The target is a dinitrogenase iron-molybdenum cofactor biosynthesis domain-containing protein from Desulfobulbaceae.

Target sequence: MASIENMMKVKVSVRAGSGEDKYDLVSQPLLFEFIFGAGSEGLCTFESRLFNKKVGESVVFSVSAGELHETFGHLRGDLFTSLGLTQKQCPLFFEFRVEEIAAADNRELVQSIARAVASGGCGGGCDCGCG

Starting minibinder, 66 residues: SPAEREVERIAEELREKLKEKGKEHLIEEAMSMASSYKGAAKEAKDNPKENRQVMEGFKEKVKRYL

Predicted starting complex, target first:
């Protein structure tokens, strides 16, 4: 069975909540798809915990507001938008389950790299002063 | 394409630098990463903005290994 490696397409199902074992913010699992390891900053904590996992395996952890960039890196924006979450809801408790691991084609790689670079280039990650 | 050749050139430099720094255990992973960016560079060859983003992303990844 394949395991998660760099530059593979990974689909996870996500539950999220305001406390341990309390998935009240994202109670029905939502799917999130991304290209593993596409960020230029190396693996974020989320990716590091998923590294080498196989379909059906899960990771569970909490994240404070101050840990968001380290934990999710360039994926934070897309993830939070997909889940309808904001940093004001931290500390957040997540469950991620690996649903699919697949090869990414070159178009998907280009799009993911472009998104990661644009995210890193958006005011150096500090966008709060932009109107 | 010129972008693919540049990825290859940088990848060979990275391989040599990893050897020099005693990071030979990272070479396989680094070359696999470079292969993925080469594919992306090929796909992006006709879109200048995408090409710049792919090359920028690749060079940043290379820095992380060194």
């Amino acid at each position: 069975m394949a395991s998660i490696e760099n530059m593979m397409k990974v689909k996870v199902s996500v539950r999220a909540g305001s406390g341990e074992d309390k998935y009240d913010l994202v109670s029905q699992p939502l799917l999130f798809e991304f290209i593993f390891g596409a960020g230029s900053e190396g693996l974020c904590t989320f990716e590091s915990r998923l590294f080498n996992k196989k379909v059906g395996e899960s990771v569970v952890f909490s994240v404070s507001a101050g840990e968001l960039h380290e934990t999710f890196g360039h994926l934070r924006g897309d993830l939070f938008t997909s889940l309808g979450l904001t940093q004001k809801q931290c500390p957040l408790f997540f469950e991620f389950r690996v649903e699919e691991i697949a090869a990414a084609d070159n178009r998907e790689l280009v799009q993911s790299i472009a998104r990661a670079v644009a995210s890193g280039g958006c005011g150096g990650g500090c966008d709060c002063g932009c109107g | 394409s010129p972008a693919e050749r540049e990825v290859e050139r940088i990848a060979e430099e990275l391989r040599e630098k990893l050897k020099e720094k005693g990071k030979e255990h990272l070479i396989e992973e680094a070359m696999s990463m470079a292969s993925s960016y080469k594919g992306a560079a090929k796909e992006a060859k006709d879109n200048p903005k995408e090409n710049r983003q792919v090359m920028e992303g690749f060079k940043e990844k290379v820095k992380r290994y060194l």

Every structure and every effect on binding described here is computed, not measured.

## Mutant 1: Threonine, proline and serine

Ser36Thr + Gly39Pro + Gln53Ser in the binder is predicted to be very harmful. Thr36 keeps the contact with target Met7, while the shorter Ser53 reaches target Ala114 but loses Val117. Pro39 only grazes target Asn106, as glycine does. Proline lacks the backbone NH that a helix uses for hydrogen bonding, so strain in the binder's second helix is a plausible cause. The starting design remains the running best.

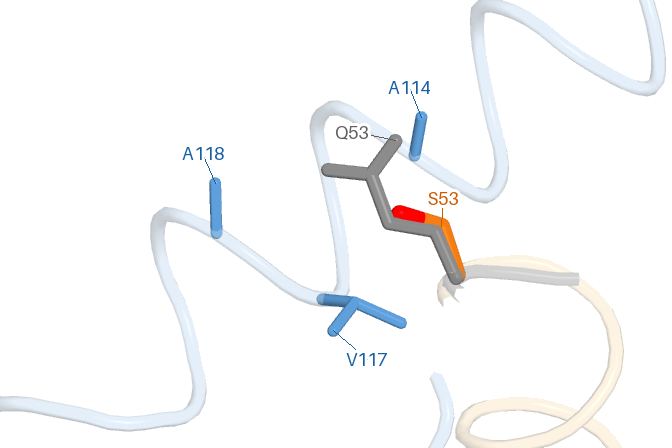
Gln53Ser near target Ala114, Val117 and Ala118, with the old side chain gray, the new one orange and target residues blue. Throughout, dashed lines are the polar contacts of just the one model drawn; some don't hold up in repeat predictions, and the text doesn't count them.

## Mutant 2: Charges on the third helix

Glu50Arg + Val54Thr + Glu60Val is predicted to be severely harmful, and the binder cannot be placed reliably. In the running best, Glu50 forms a salt bridge with target Arg107, Val54 rests against target Val110, and Glu60 meets target Ser40. Arg50 could repel its former partner, and Thr54 would bring a hydroxyl into a hydrophobic contact.

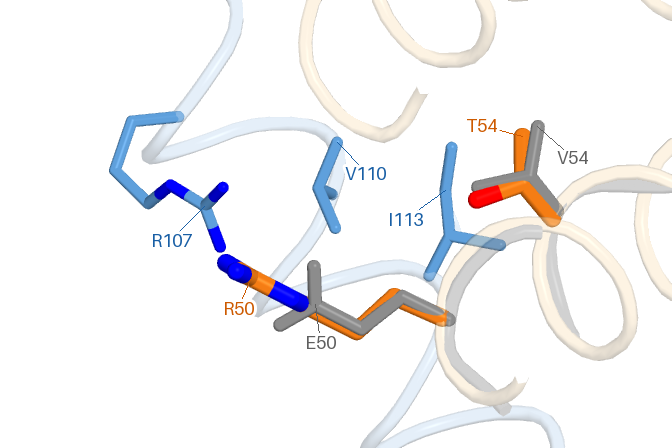
Glu50Arg + Val54Thr laid onto the earlier pose, with target Arg107, Val110 and Ile113.

## Mutant 3: More bulk and a shorter acid

The prediction for Ala44Leu + Glu50Asp + Gln53Phe is very harmful too. With no dependable pose, only the old contacts offer clues. Ala44 sits against target Val110, where leucine may not fit, and aspartate may be too short to bridge to target Arg107. Phenylalanine also needs more room than Gln53 beside target Ala114 and Val117.

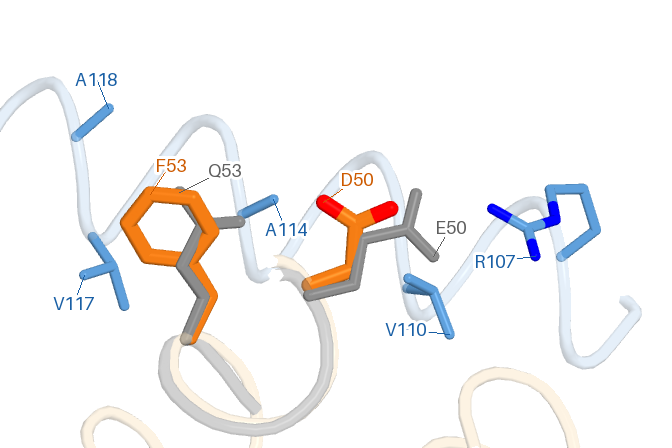
Gln53Phe + Glu50Asp overlaid on the earlier pose, near target Arg107, Val110, Ala114 and Val117.

## Mutant 4: Facing the target's loops

Glu29Met + Lys61Arg + Arg64His is predicted to be highly harmful. In the running best, Glu29 hydrogen-bonds to target Asn6, Lys61 to the backbone of target Gly37 and Gly39, and Arg64 lies against target Glu41. The mutant adopts a different pose in which none of the three has a steady contact, suggesting that these loop interactions together help position the binder.

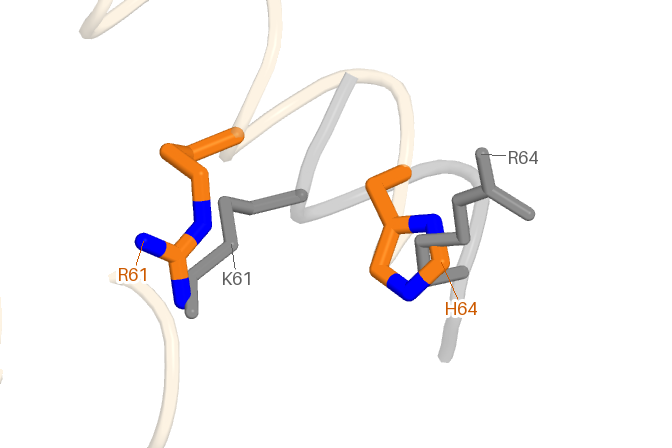
Lys61Arg + Arg64His with the old binder laid onto the new pose and no target residue close enough to draw.

## Mutant 5: Positions 57 and 61

Gly57Val + Lys61Asn is predicted to be harmful. Valine makes contacts with target Ser40 and Ile113 where glycine offers little, but the short Asn61 loses the hydrogen bonds to target Gly37 and Gly39. Binder Val54 and Glu56 also let go of target Val110 and Val117, respectively. The added packing apparently does not repay these losses.

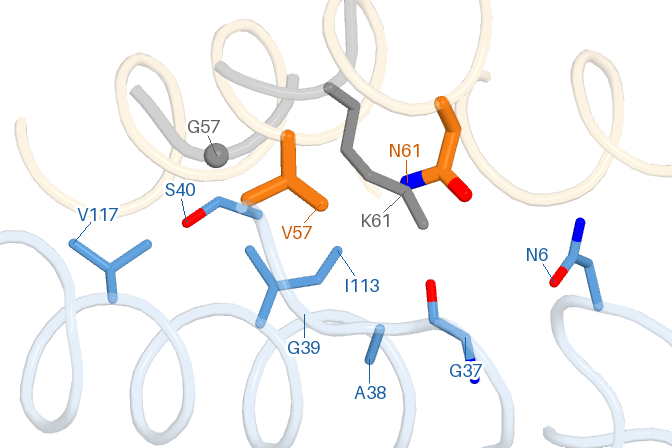
Gly57Val + Lys61Asn among target residues including Gly37, Gly39, Ser40 and Ile113.

## Mutant 6: An isomer and a charge reversal

Ile10Leu + Glu60Arg is predicted to be helpful, and both substitutions enter the running best. Position 10, in the first helix, has no steady target contact before or after. Arg60 lies against target Ser40 just as glutamate does. The contacts do not explain the gain or show which substitution provides it.

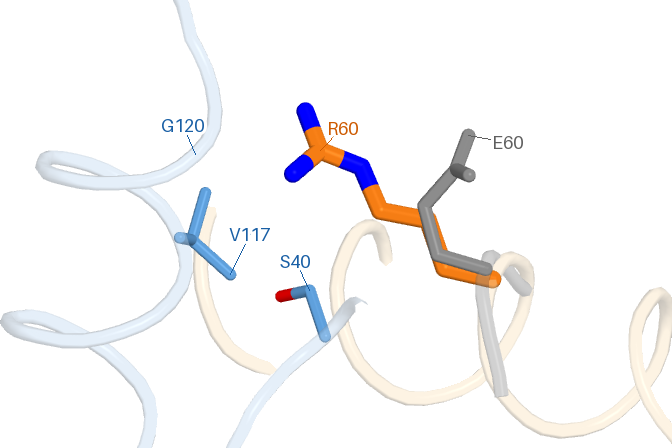
Glu60Arg with target Ser40, Val117 and Gly120.

## Mutant 7: Redistributing the acids

Glu43Asn + Glu56Tyr + Arg60Glu is predicted to be harmless but no improvement, so it is not kept. Asn43 still meets target Asn106, Arg107 and Val110, with a hydrogen bond to Arg107 replacing the salt bridge. Tyr56 stays on target Val117 and Glu60 on target Ser40. A neutral polar partner for Arg107 seems acceptable at 43, and a positive charge at 60 does not look essential.

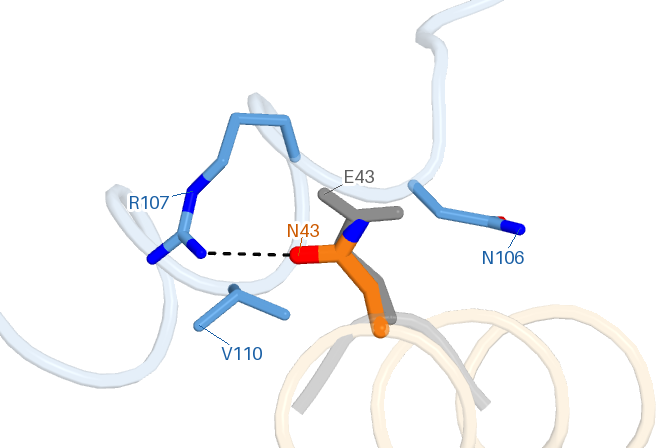
Glu43Asn beside target Asn106, Arg107 and Val110.

## Mutant 8: Trimming the second helix

Shortening two side chains with Glu29Asp + Ala40Gly is predicted to be harmful. In this background, either acid at 29 only brushes target Asn6. Ala40 lightly touches target Asn106, Leu109, Val110 and Ile113, and glycine loses Leu109 and Ile113. The missing methyl may leave a small gap, and glycine's flexibility may loosen the helix.

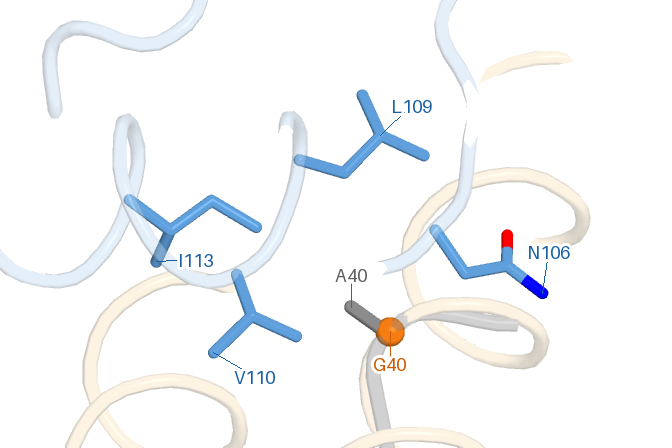
Ala40Gly facing target Asn106, Leu109, Val110 and Ile113.

## Mutant 9: Two rings and a serine

Ser36Tyr + Glu43Ser + Val54Phe is predicted to be very harmful. Tyr36 stays on target Met7, Phe54 adds target Ile113 to Val110, and binder Gln53 gains target Val117. However, Ser43 keeps only target Asn106, giving up Val110 and the Arg107 salt bridge, and binder Arg64 loses target Gly42. The losses at 43 are a likely cost, though the new rings could also disturb the fit.

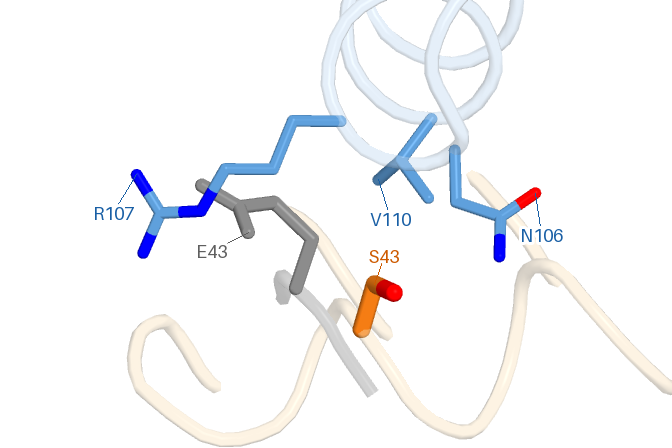
Glu43Ser with target Asn106, Arg107 and Val110.

## Mutant 10: Near the N-terminus

On its own, Ala3Ser is predicted to be helpful, and it joins the running best. Neither side chain has a steady target contact, so the interface offers no direct explanation. Serine often suits the beginning of a helix, but an effect on the binder's fold is only a guess.

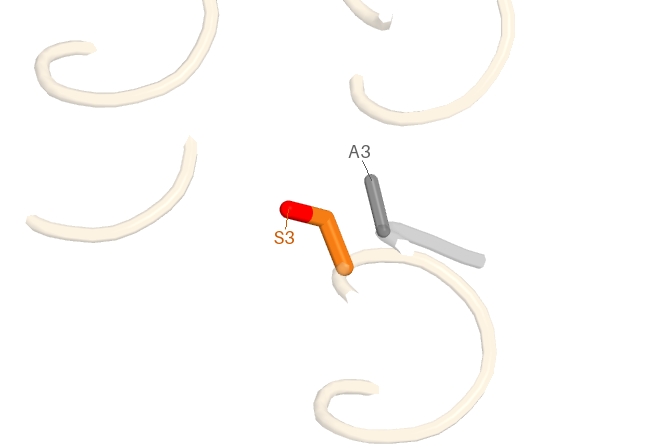
Ala3Ser, with no target residue near enough to draw.

## Mutant 11: An amide at 61

Lys61Gln is predicted to be harmful. Glutamine keeps the hydrogen bond to the backbone of target Gly37 but loses that to Gly39, and binder Arg64 loses its bond to the backbone of target Glu41. This single substitution isolates the value of Lys61. Its long chain and ammonium tip probably suit a loop that offers several backbone carbonyls.

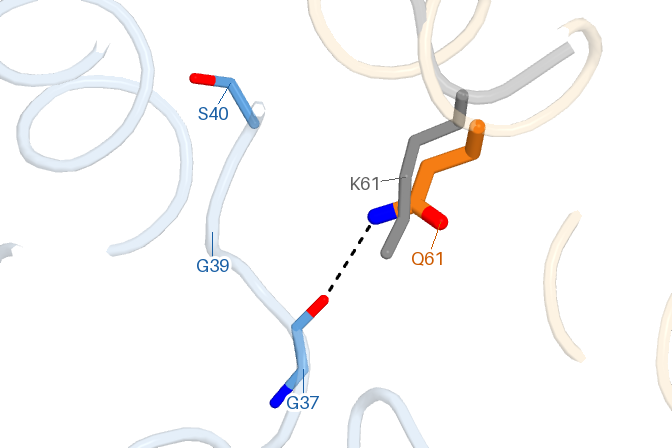
Lys61Gln beside target Gly37, Gly39 and Ser40.

## Mutant 12: Moving a positive charge

Glu56Lys + Arg60Ala is predicted to be harmless, with no gain to carry forward. Position 56 still touches target Val117 and position 60 still touches target Ser40. Since one charge is reversed and the other removed, these contacts probably depend little on the side chains' tips.

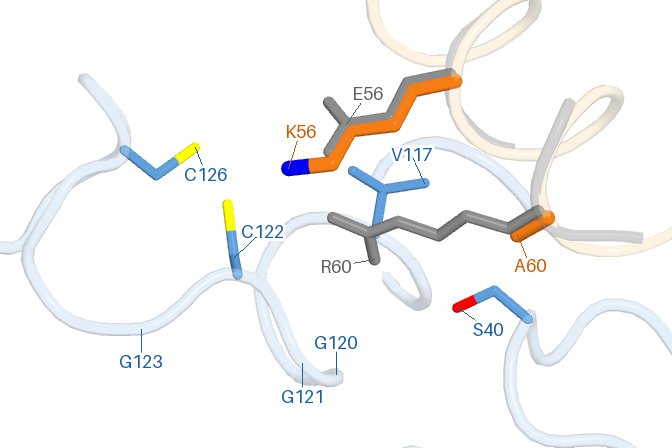
Arg60Ala + Glu56Lys near target residues including Ser40, Val117 and Gly120.

## Mutant 13: Alanine at 53

The prediction for Gln53Ala is harmless as well, and the running best keeps its glutamine. Alanine preserves the contact with target Ala114. A methyl group seems sufficient against this small hydrophobic residue, with the amide adding little.

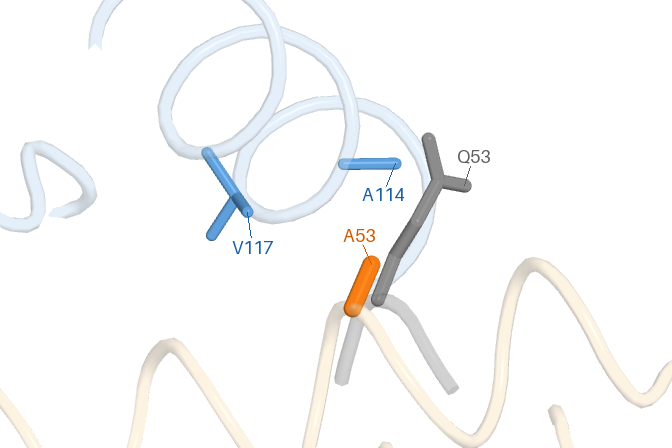
Gln53Ala next to target Ala114 and Val117.

## Mutant 14: Replacing a serine and two arginines

Ser36Ala + Arg60Leu + Arg64Asn is predicted to be harmful. Ala36 and Leu60 retain their contacts with target Met7 and Ser40. The clearest change is at 64: arginine lies along target Glu41 and Gly42 and hydrogen-bonds to the Glu41 backbone, whereas asparagine hardly reaches the loop. Lost reach is the likeliest cause.

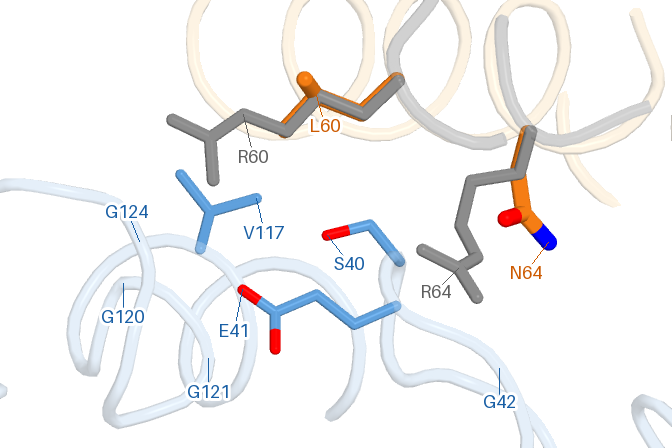
Arg64Asn + Arg60Leu near target residues including Ser40, Glu41 and Gly42.

## Mutant 15: Aromatics and a proline

Together, Tyr37Trp + Gln53Phe + Arg60Pro is predicted to be severely harmful, and no trustworthy pose emerges. Tyr37 normally spans target Met7 and Ile113, a site that tryptophan could overfill. Phe53 may crowd target Ala114, while Pro60, at the position facing target Ser40, could distort the helix carrying Lys61 and Arg64. These effects cannot be separated.

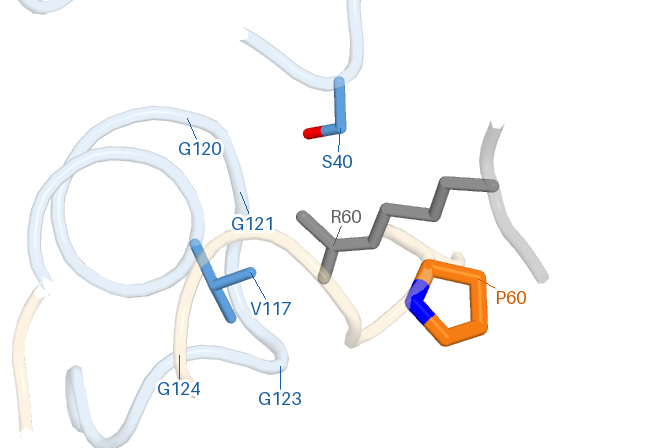
Arg60Pro laid onto the earlier pose, near target residues including Ser40, Val117 and Gly120.

## Mutant 16: A pair of tyrosines

Glu43Tyr + Arg60Tyr is predicted to be very harmful. Tyr43 still covers target Asn106, Arg107 and Val110, and Tyr60 still meets target Ser40. Yet target Arg107 loses its salt bridges to both position 43 and binder Glu50. Packing alone apparently cannot replace polar partners for this arginine.

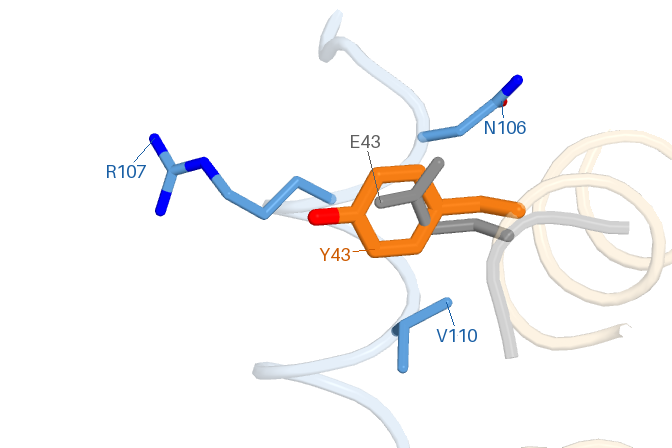
Glu43Tyr against target Asn106, Arg107 and Val110.

## Mutant 17: Phenylalanine, lysine and glutamine

Ser36Phe + Arg60Lys + Leu66Gln is predicted to be helpful and becomes the running best. Phe36 keeps target Met7 and also reaches Leu109, while binder Gln53 gains target Val117. Lys60 stays on target Ser40, and position 66 has no steady contact either way. A ring joining two hydrophobic target residues is an appealing explanation, although no mutant tests Phe36 alone.

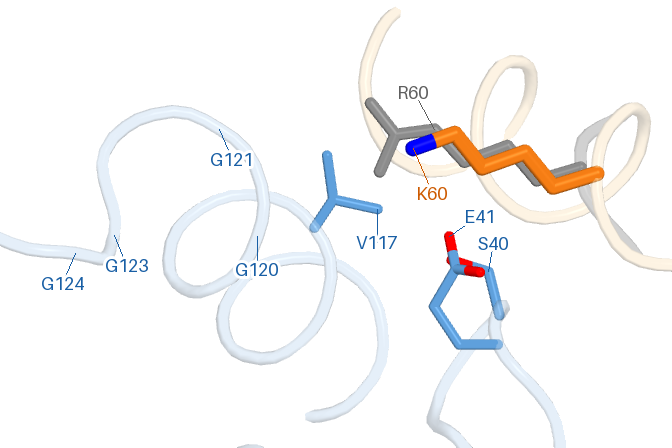
Arg60Lys near target residues including Ser40, Glu41 and Val117.

## Mutant 18: Two isoleucines and an aspartate

Ala40Ile + Glu43Ile + Glu56Asp is predicted to be highly harmful, leaving the binder's placement uncertain. Ile40 may be too bulky for alanine's spot by target Leu109, Val110 and Ile113. The Ile43 side chain can offer target Arg107 neither a salt bridge nor a hydrogen bond, and Asp56 has less reach toward target Val117.

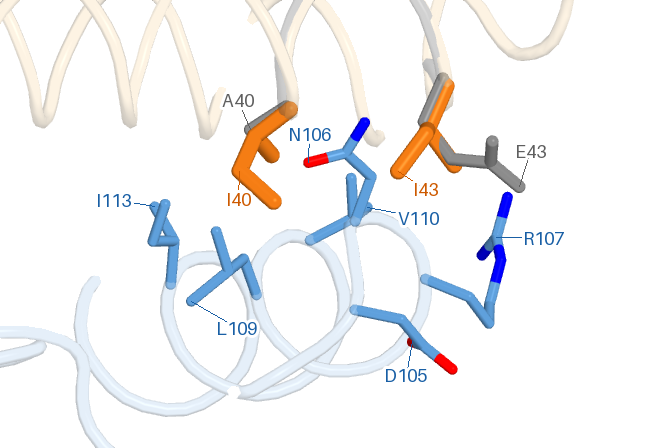
Glu43Ile + Ala40Ile overlaid on the earlier pose, near target residues including Arg107, Leu109, Val110 and Ile113.

## What this target wants

The best design overall is mutant 17, which carries Ala3Ser + Ile10Leu + Ser36Phe + Glu60Lys + Leu66Gln relative to the start. It is predicted to be far better than the starting design, with a confidently modelled interface.

Final sequence: SPSEREVERLAEELREKLKEKGKEHLIEEAMSMASFYKGAAKEAKDNPKENRQVMEGFKKKVKRYQ

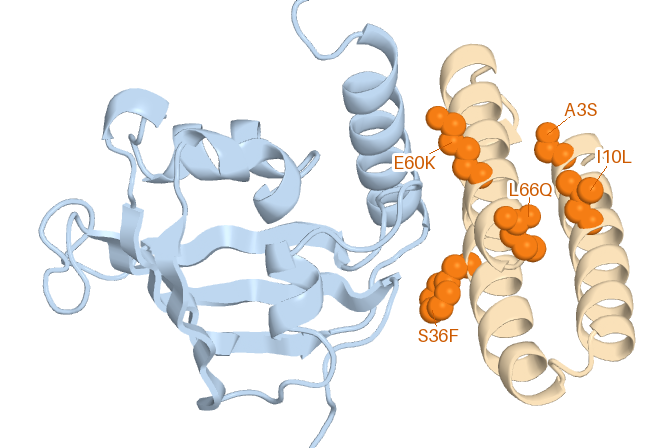
The final complex, with the target pale blue, the binder pale orange and side chains that differ from the start as orange spheres.

The predictions favor a binder whose second and third helices cover a hydrophobic patch and secure it with polar contacts. Binder Phe36 and Tyr37 share target Met7 and extend to Leu109 and Ile113, respectively, while the compact Ala44 and Val54 meet target Val110. Alanine looks preferable at 40, since mutants containing glycine or isoleucine there fare worse.

At target Arg107, they favor salt bridges from binder Glu43 and Glu50, with a hydrogen-bonding asparagine apparently tolerated at 43. At the target loop from Gly37 to Gly42, they favor long hydrogen-bond donors that reach the backbone: Lys61, supported by a single substitution, and probably Arg64.

Binder positions 53, 56 and 60 accept some variety, and Ser3 shows that a position away from the interface can help. The things to avoid, inferred mostly from combined substitutions, are proline within the contacting helices, extra bulk at 40, 44, 54 or 57, shorter side chains at 61 or 64, and changes that deprive target Arg107 of its polar partners.